# Side-chain swaps in an antibody Fv against a bacterial DUF3788 protein

The starting design was an antibody Fv, with heavy (HC) and light (LC) variable domains, modelled against a bacterial DUF3788 domain-containing protein.

Target sequence: MIDIQNKNSSPSLDEIVEYIRNPVFLEFCEDVKIKFNAKEQLDFSSCSWEYGWNVKFKKSGKNLCTIYPREEYFTVLIVVGKKQKEAVEDILSDCSDRIKDVYHQTKEGNGQKWLMIDLEDKDKTYEDVLRLINIRKN

Starting design: VH: QVQLVQSGAEVKKPGASVKVSCKAFGYTFTIFYMHWVRQAPGQGLEWVGWIHPSSSSTRYAQKFQGRVTMTRDTSISTAYMELSRLRSDDTAVYYCARMLQGFGFVYFDYWGQGTMVTVSS VL: DIQMTQSPSSVSASVGDRVTIACQASQSIDGDVNWYQQRPGKAPQLLIYKASNLASGVPSRFSGSGSGTDFTLTINSLQPEDFATYYCQQFRLKYMTFGGGTKLEIK

The two are predicted to dock like this:
Amino acid sequence: MIDIQNKNSSPSLDEIVEYIRNPVFLEFCEDVKIKFNAKEQLDFSSCSWEYGWNVKFKKSGKNLCTIYPREEYFTVLIVVGKKQKEAVEDILSDCSDRIKDVYHQTKEGNGQKWLMIDLEDKDKTYEDVLRLINIRKN
Amino acid sequence: QVQLVQSGAEVKKPGASVKVSCKAFGYTFTIFYMHWVRQAPGQGLEWVGWIHPSSSSTRYAQKFQGRVTMTRDTSISTAYMELSRLRSDDTAVYYCARMLQGFGFVYFDYWGQGTMVTVSS
Amino acid sequence: DIQMTQSPSSVSASVGDRVTIACQASQSIDGDVNWYQQRPGKAPQLLIYKASNLASGVPSRFSGSGSGTDFTLTINSLQPEDFATYYCQQFRLKYMTFGGGTKLEIK
Repeated sequence: MIDIQNKNSSPSLDEIVEYIRNPVFLEFCEDVKIKFNAKEQLDFSSCSWEYGWNVKFKKSGKNLCTIYPREEYFTVLIVVGKKQKEAVEDILSDCSDRIKDVYHQTKEGNGQKWLMIDLEDKDKTYEDVLRLINIRKN
Repeated sequence: QVQLVQSGAEVKKPGASVKVSCKAFGYTFTIFYMHWVRQAPGQGLEWVGWIHPSSSSTRYAQKFQGRVTMTRDTSISTAYMELSRLRSDDTAVYYCARMLQGFGFVYFDYWGQGTMVTVSS
Repeated sequence: DIQMTQSPSSVSASVGDRVTIACQASQSIDGDVNWYQQRPGKAPQLLIYKASNLASGVPSRFSGSGSGTDFTLTINSLQPEDFATYYCQQFRLKYMTFGGGTKLEIK
């Protein structure tokens, strides 16, 4: 089993799939790649509480989301900046309660909200995260 | 208003178990990790562990592994910590604390009032 | 695990004094330290996060500094409400740890 916190040992995506031990993660990665024509990139965070390897999905140099591996679930980071605020708020009423609550309870800094959304199941929150990534892409 | 309200004081004998509750108000219970921190009389703070209310995932400090169980009931926005096979050095105030997560940092932004657990023969 | 060593364990000071409290990590934690204030009979409250950032509503007489293993909390011009116990807390690894505390008493 890989050590997600070892900077000197870059994992493959398959090794991260084994680390998480939840098939929803692989499905999510495939959905993001296919729906947004995004490329995965492994990155090491020196960020203290997220210290370790993570998975970024990028399109045309823009980071669409960052995924932090957890044991049996994963956390998706989506940045909502000034450009995305109106579009996100336009769909928010149709999103799951989880998405609405995260959005309203996330602290804004430097004109941005850094949405941290835990995914464990392929449910409405899962689908709404894909909608947020779509807004981020544009 | 965010508020964490804990169950009342408990007096237990060695070998018993105790279950402390922490009811959350004023925010979406399932978004934030809930931590437990204890403080023996006249002593410092000691981290016990956390529960993620949405997934029920837990992590316990190594010294409590095998004796502590953290659970939650999302329908009433309540977290629980159960400590078994109590001994006199488990006498402490037990706090629940909500963890705020930001980019590159975490901290405990709201705390319960504390629950005194006294273990004496 | 990362051990956090606070010094001094207690300090006596007067209103208006400047006080510095130290916290040392057993290994490098960059800036992954928070400071909490605990008044007698109360739960802790956040003062400083990530070494040097003032929490919302905390007076500017409080400041934090340091990186690596050595961290300090400084209180400029002590006020009566500052007499409390102060704890550092690391969040670098998945097992969080607190320092032993520093009790600040009125002289």

All structures and outcomes here came from computed predictions, not from measurements. Numbering runs sequentially along each chain rather than following an antibody scheme. Binder residues carry HC or LC, and unprefixed residues belong to the target.

The first HC loop lay along a target helix. HC T28 hydrogen-bonded to D101 and Q105, and HC T30 to R98, while HC I31 rested on D101 and V102, and HC F32 on Q105. Elsewhere, HC H52 met Y73, HC F103 met W114, and HC Y107 hydrogen-bonded to K107. HC Q101, HC V106 and LC F91 gathered around W49, in a target loop.

## 1. LC M96V

LC M96V seemed to enhance predicted affinity greatly. The methionine had made no stable contact, and the valine only grazed W49, but the pose shifted. HC H35 came against W49, HC Q101 left that ring to hydrogen-bond with E50, and LC R92 bonded to the S46 backbone. The shorter side chain probably let its neighbours settle around the target loop. This mutant became the running best.

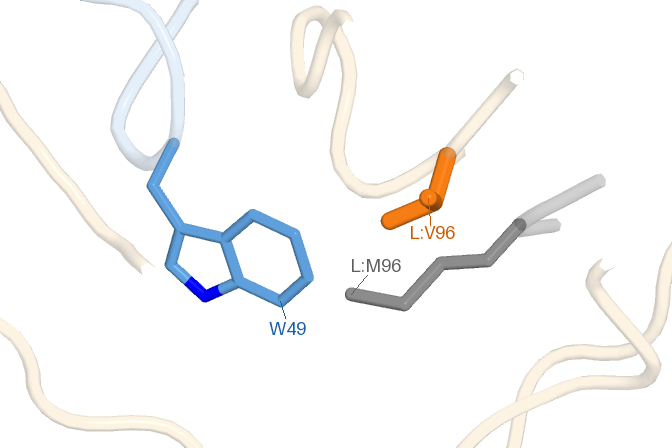
LC M96V beside W49, with the old side chain in gray, the new in orange and the target in blue. Throughout, dashed lines are the polar contacts of just the one model drawn; only those that persist from model to model count as bonds in the text.

## 2. HC F32L

Introducing HC F32L decreased predicted affinity for the target. Phenylalanine had lain against Q105, whereas leucine hardly reached it. A flat ring likely offered the glutamine a broader surface than a branched chain could. The running best kept phenylalanine.

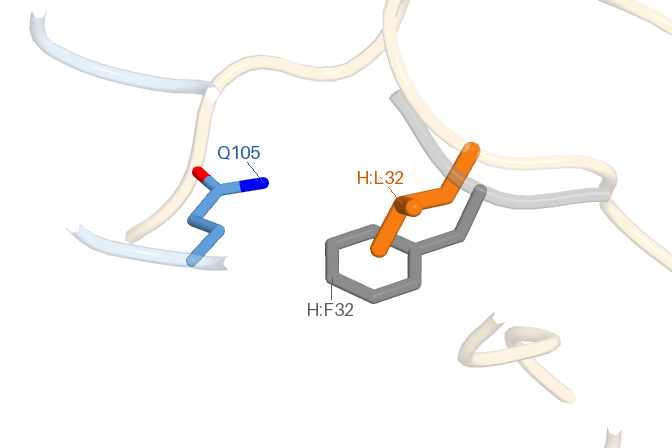
HC F32L beside target Q105.

## 3. LC V96Y

With LC V96Y, interaction was predicted to be strongly disfavoured. Valine had sat at the edge of W49, but the tyrosine mutant could not be placed reliably, leaving no contacts to interpret. Since valine outperformed both methionine and tyrosine, space here was probably limited. Valine stayed.

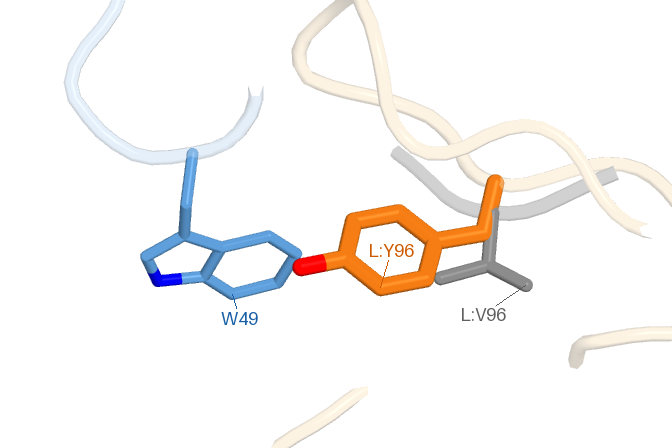
LC V96Y laid onto the earlier design's pose, with target W49.

## 4. HC Y33F

HC Y33F counted as a loser for predicted binding, by a wide margin. Both rings pressed against W49, but without the hydroxyl, the hydrogen bond from LC K94 to the W49 backbone disappeared. The hydroxyl may have helped organise the polar groups around this loop. The swap was dropped.

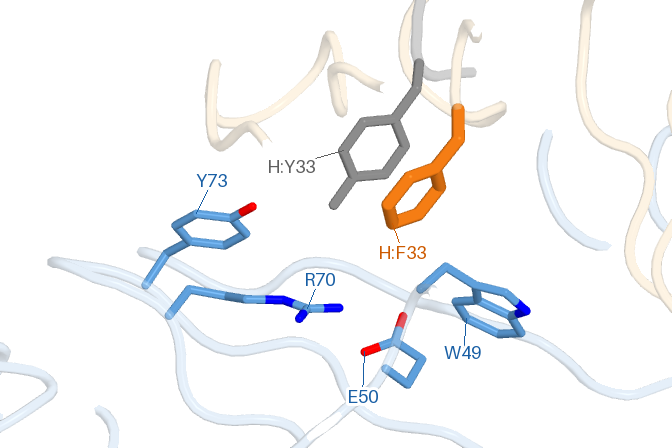
HC Y33F with target W49, E50, R70 and Y73.

## 5. HC H35W

For HC H35W, the direction of predicted binding was steeply downward. Histidine had leaned on W49, while tryptophan found no lasting contact. HC W50 also lost W49, HC Q101 lost E50, and LC D32 lost S48. New contacts, including a hydrogen bond from HC Y33 to R70, did not compensate. The larger ring presumably distorted the pocket around W49, and histidine was retained.

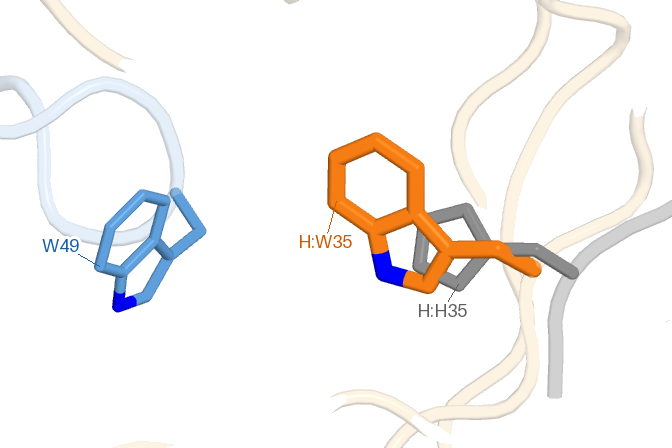
HC H35W beside target W49.

## 6. HC F103Y

HC F103Y seemed to leave predicted affinity intact. Either ring lay against W114, suggesting that the aromatic surface made the contact and the added hydroxyl was merely tolerated. The running best did not change.

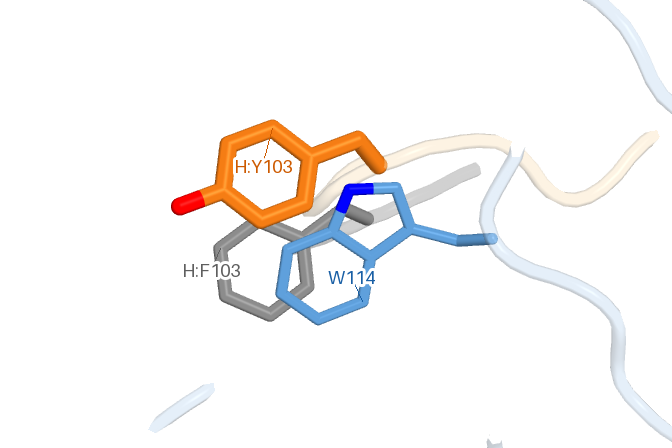
HC F103Y beside target W114.

## 7. LC L93T

Introducing LC L93T lowered computed affinity. Leucine had rested on Y51 while its backbone hydrogen-bonded to that of S48. Threonine only brushed W49, and neighbouring LC K94 lost both its bond to the W49 backbone and its salt bridge with E50. A short, beta-branched residue may have shifted this stretch of the binder loop. Leucine was kept.

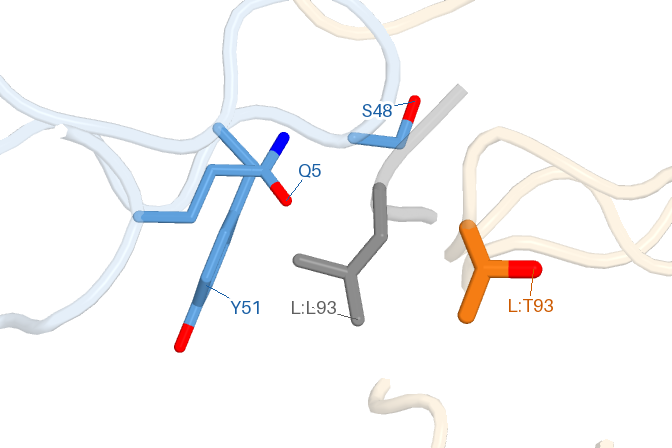
LC L93T with target Q5, S48 and Y51.

## 8. HC Y27N

Under HC Y27N, interaction was expected to be heavily disfavoured. Tyrosine had only skimmed Q105, and asparagine only skimmed D101, so the larger changes lay elsewhere. HC T28 lost its hydrogen bonds to Q105 and HC L100 left K107, although HC Q101 gained M116 and D118, and HC F105 reached K107. The tyrosine probably braced the first HC loop against the helix, and it stayed in the running best.

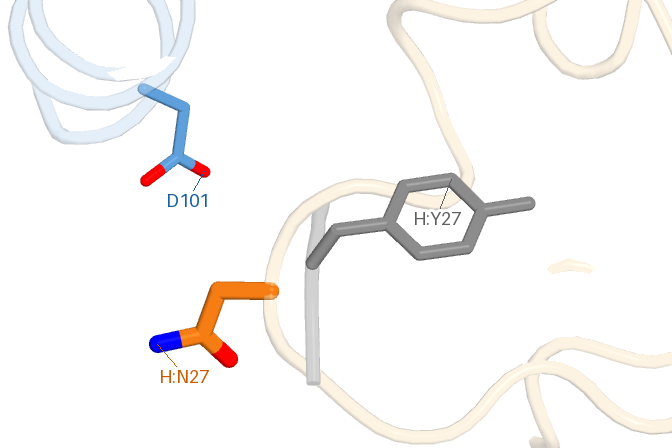
HC Y27N with target D101, the old binder laid onto the new pose.

## 9. HC Q101K

For HC Q101K, predicted binding moved sharply downward. Glutamine had hydrogen-bonded to E50. Lysine formed a salt bridge there and lay against W49 and M116, but it brought a positive charge near R70, and LC K94 lost its bond to the W49 backbone. Repulsion and that lost bond plausibly outweighed the new ion pair. The swap was set aside.

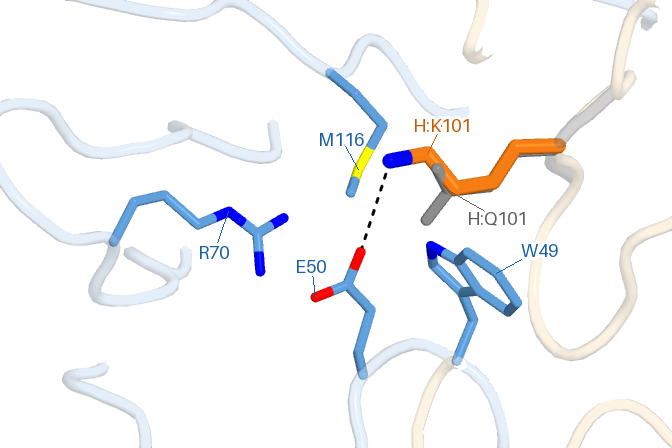
HC Q101K with target W49, E50, R70 and M116.

## 10. LC K94Y

LC K94Y was a heavy loser for modelled binding. Lysine had lain along W49, bonded to its backbone and paired with E50, despite the nearby positive charge of R70. Tyrosine contacted Q5 and W49 and hydrogen-bonded to R70, but gave up the backbone bond and the salt bridge. Those apparently mattered more than relief from repulsion, and lysine remained.

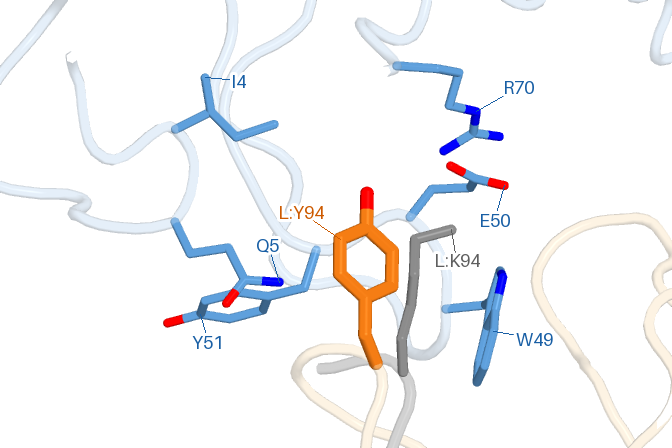
LC K94Y with target I4, Q5, W49, E50, Y51 and R70.

## 11. LC R92L

LC R92L appeared to enhance predicted affinity. Arginine had touched S48 and bonded to the S46 backbone. Leucine surrendered that bond but rested on both S48 and Y51. Meanwhile, LC D32 gained hydrogen bonds to S48, and LC L93 reached Q5. A compact nonpolar side chain may have seated the LC more snugly. This mutant, still carrying LC M96V, became the running best.

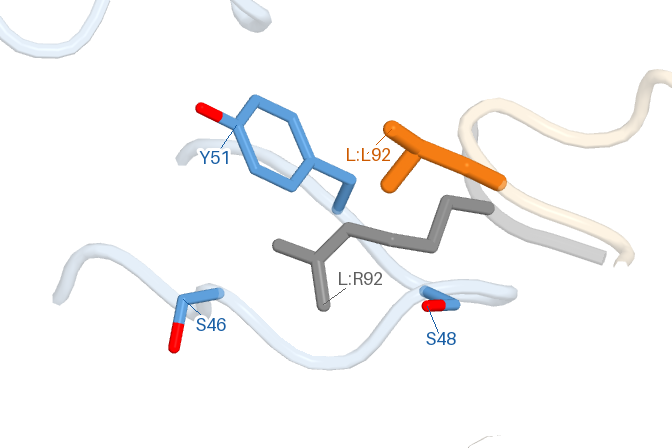
LC R92L with target S46, S48 and Y51.

## 12. HC S54F

Introducing HC S54F increased predicted affinity. Serine had scarcely reached R98 and D118, whereas phenylalanine spread across Y73, R98, D118, L119 and E120. Even charged residues offer nonpolar carbon atoms for a ring to cover. That wider contact likely outweighed the loss of hydrogen bonds from HC H52 to Y73 and from LC D32 to the S48 backbone. The swap joined the running best.

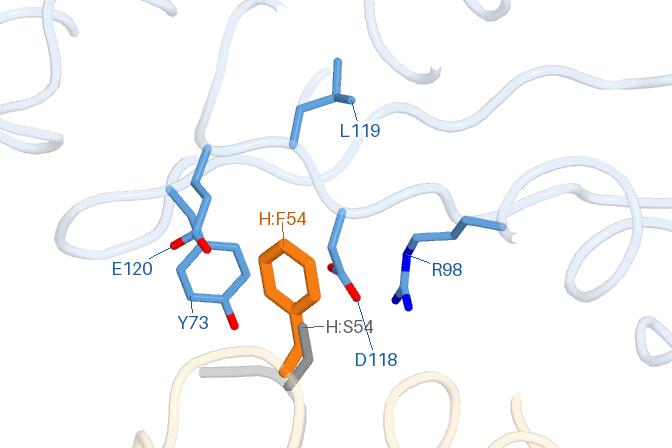
HC S54F with target Y73, R98, D118, L119 and E120.

## 13. HC Q101I

With HC Q101I, interaction was predicted to be essentially unaffected. Isoleucine exchanged the hydrogen bond to E50 for nonpolar contact with W49, apparently an even trade. This suggested that lysine's earlier penalty came from something other than losing glutamine, perhaps its charge. The running best kept glutamine.

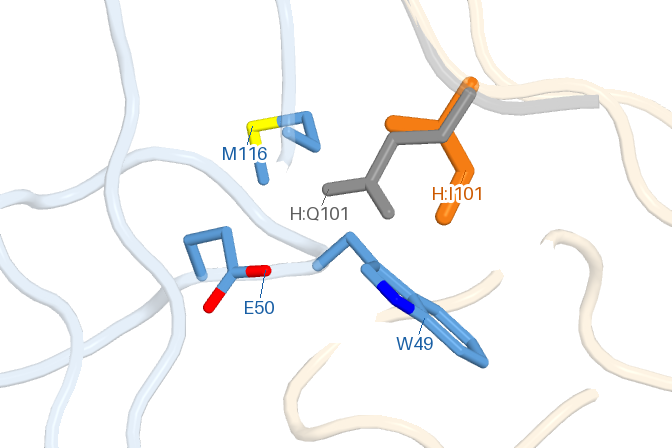
HC Q101I with target W49, E50 and M116.

## 14. HC S57N

HC S57N counted as neutral for predicted binding. Serine had lightly touched Y73, while asparagine hydrogen-bonded to the E71 backbone. HC F103 also reached L77, and LC D32 regained its bond to the S48 backbone. The contacts did not explain why these additions brought no benefit. The swap was not carried forward.

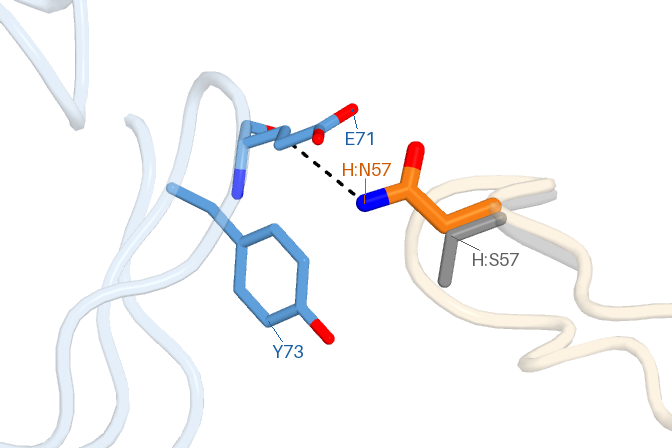
HC S57N with target E71 and Y73.

## The overall best and what the target favoured

The best design combined LC M96V, LC R92L and HC S54F. Its interface was modelled confidently, and its predicted binding was far better than the start's.

Final design: VH: QVQLVQSGAEVKKPGASVKVSCKAFGYTFTIFYMHWVRQAPGQGLEWVGWIHPFSSSTRYAQKFQGRVTMTRDTSISTAYMELSRLRSDDTAVYYCARMLQGFGFVYFDYWGQGTMVTVSS VL: DIQMTQSPSSVSASVGDRVTIACQASQSIDGDVNWYQQRPGKAPQLLIYKASNLASGVPSRFSGSGSGTDFTLTINSLQPEDFATYYCQQFLLKYVTFGGGTKLEIK

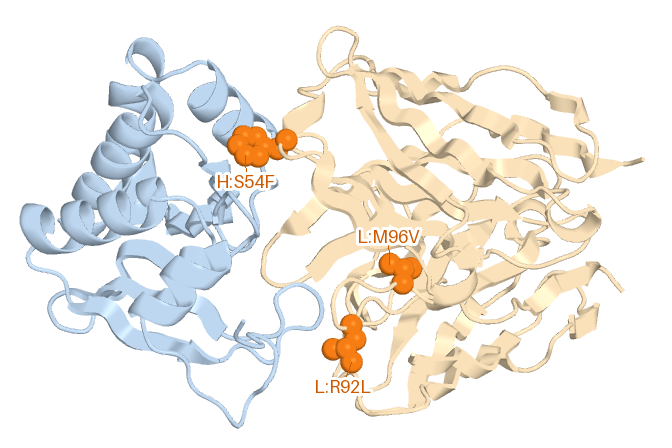
The final complex, with the target in pale blue, the binder in pale orange and side chains that differ from the start as orange spheres.

The predictions favoured a close enclosure of W49 by HC Y33, HC H35, HC W50, HC M99, HC V106 and LC F91, with a small residue at LC 96. Along that target loop, they preferred leucines at LC 92 and LC 93, and lysine at LC 94 to reach E50 and the W49 backbone. At the helix, HC T28 and HC T30 supplied hydrogen bonds, and aromatic rings were preferred at HC 27 and HC 32. Another ring at HC 54 covered the patch around Y73 and D118.

There was some freedom: HC 101 accepted glutamine or isoleucine, HC 103 phenylalanine or tyrosine, and HC 57 serine or asparagine. The predictions argued against extra bulk at HC 35 or LC 96, a positive charge at HC 101, removal of the HC Y33 hydroxyl, and swaps that cost LC K94 its hold on the target loop.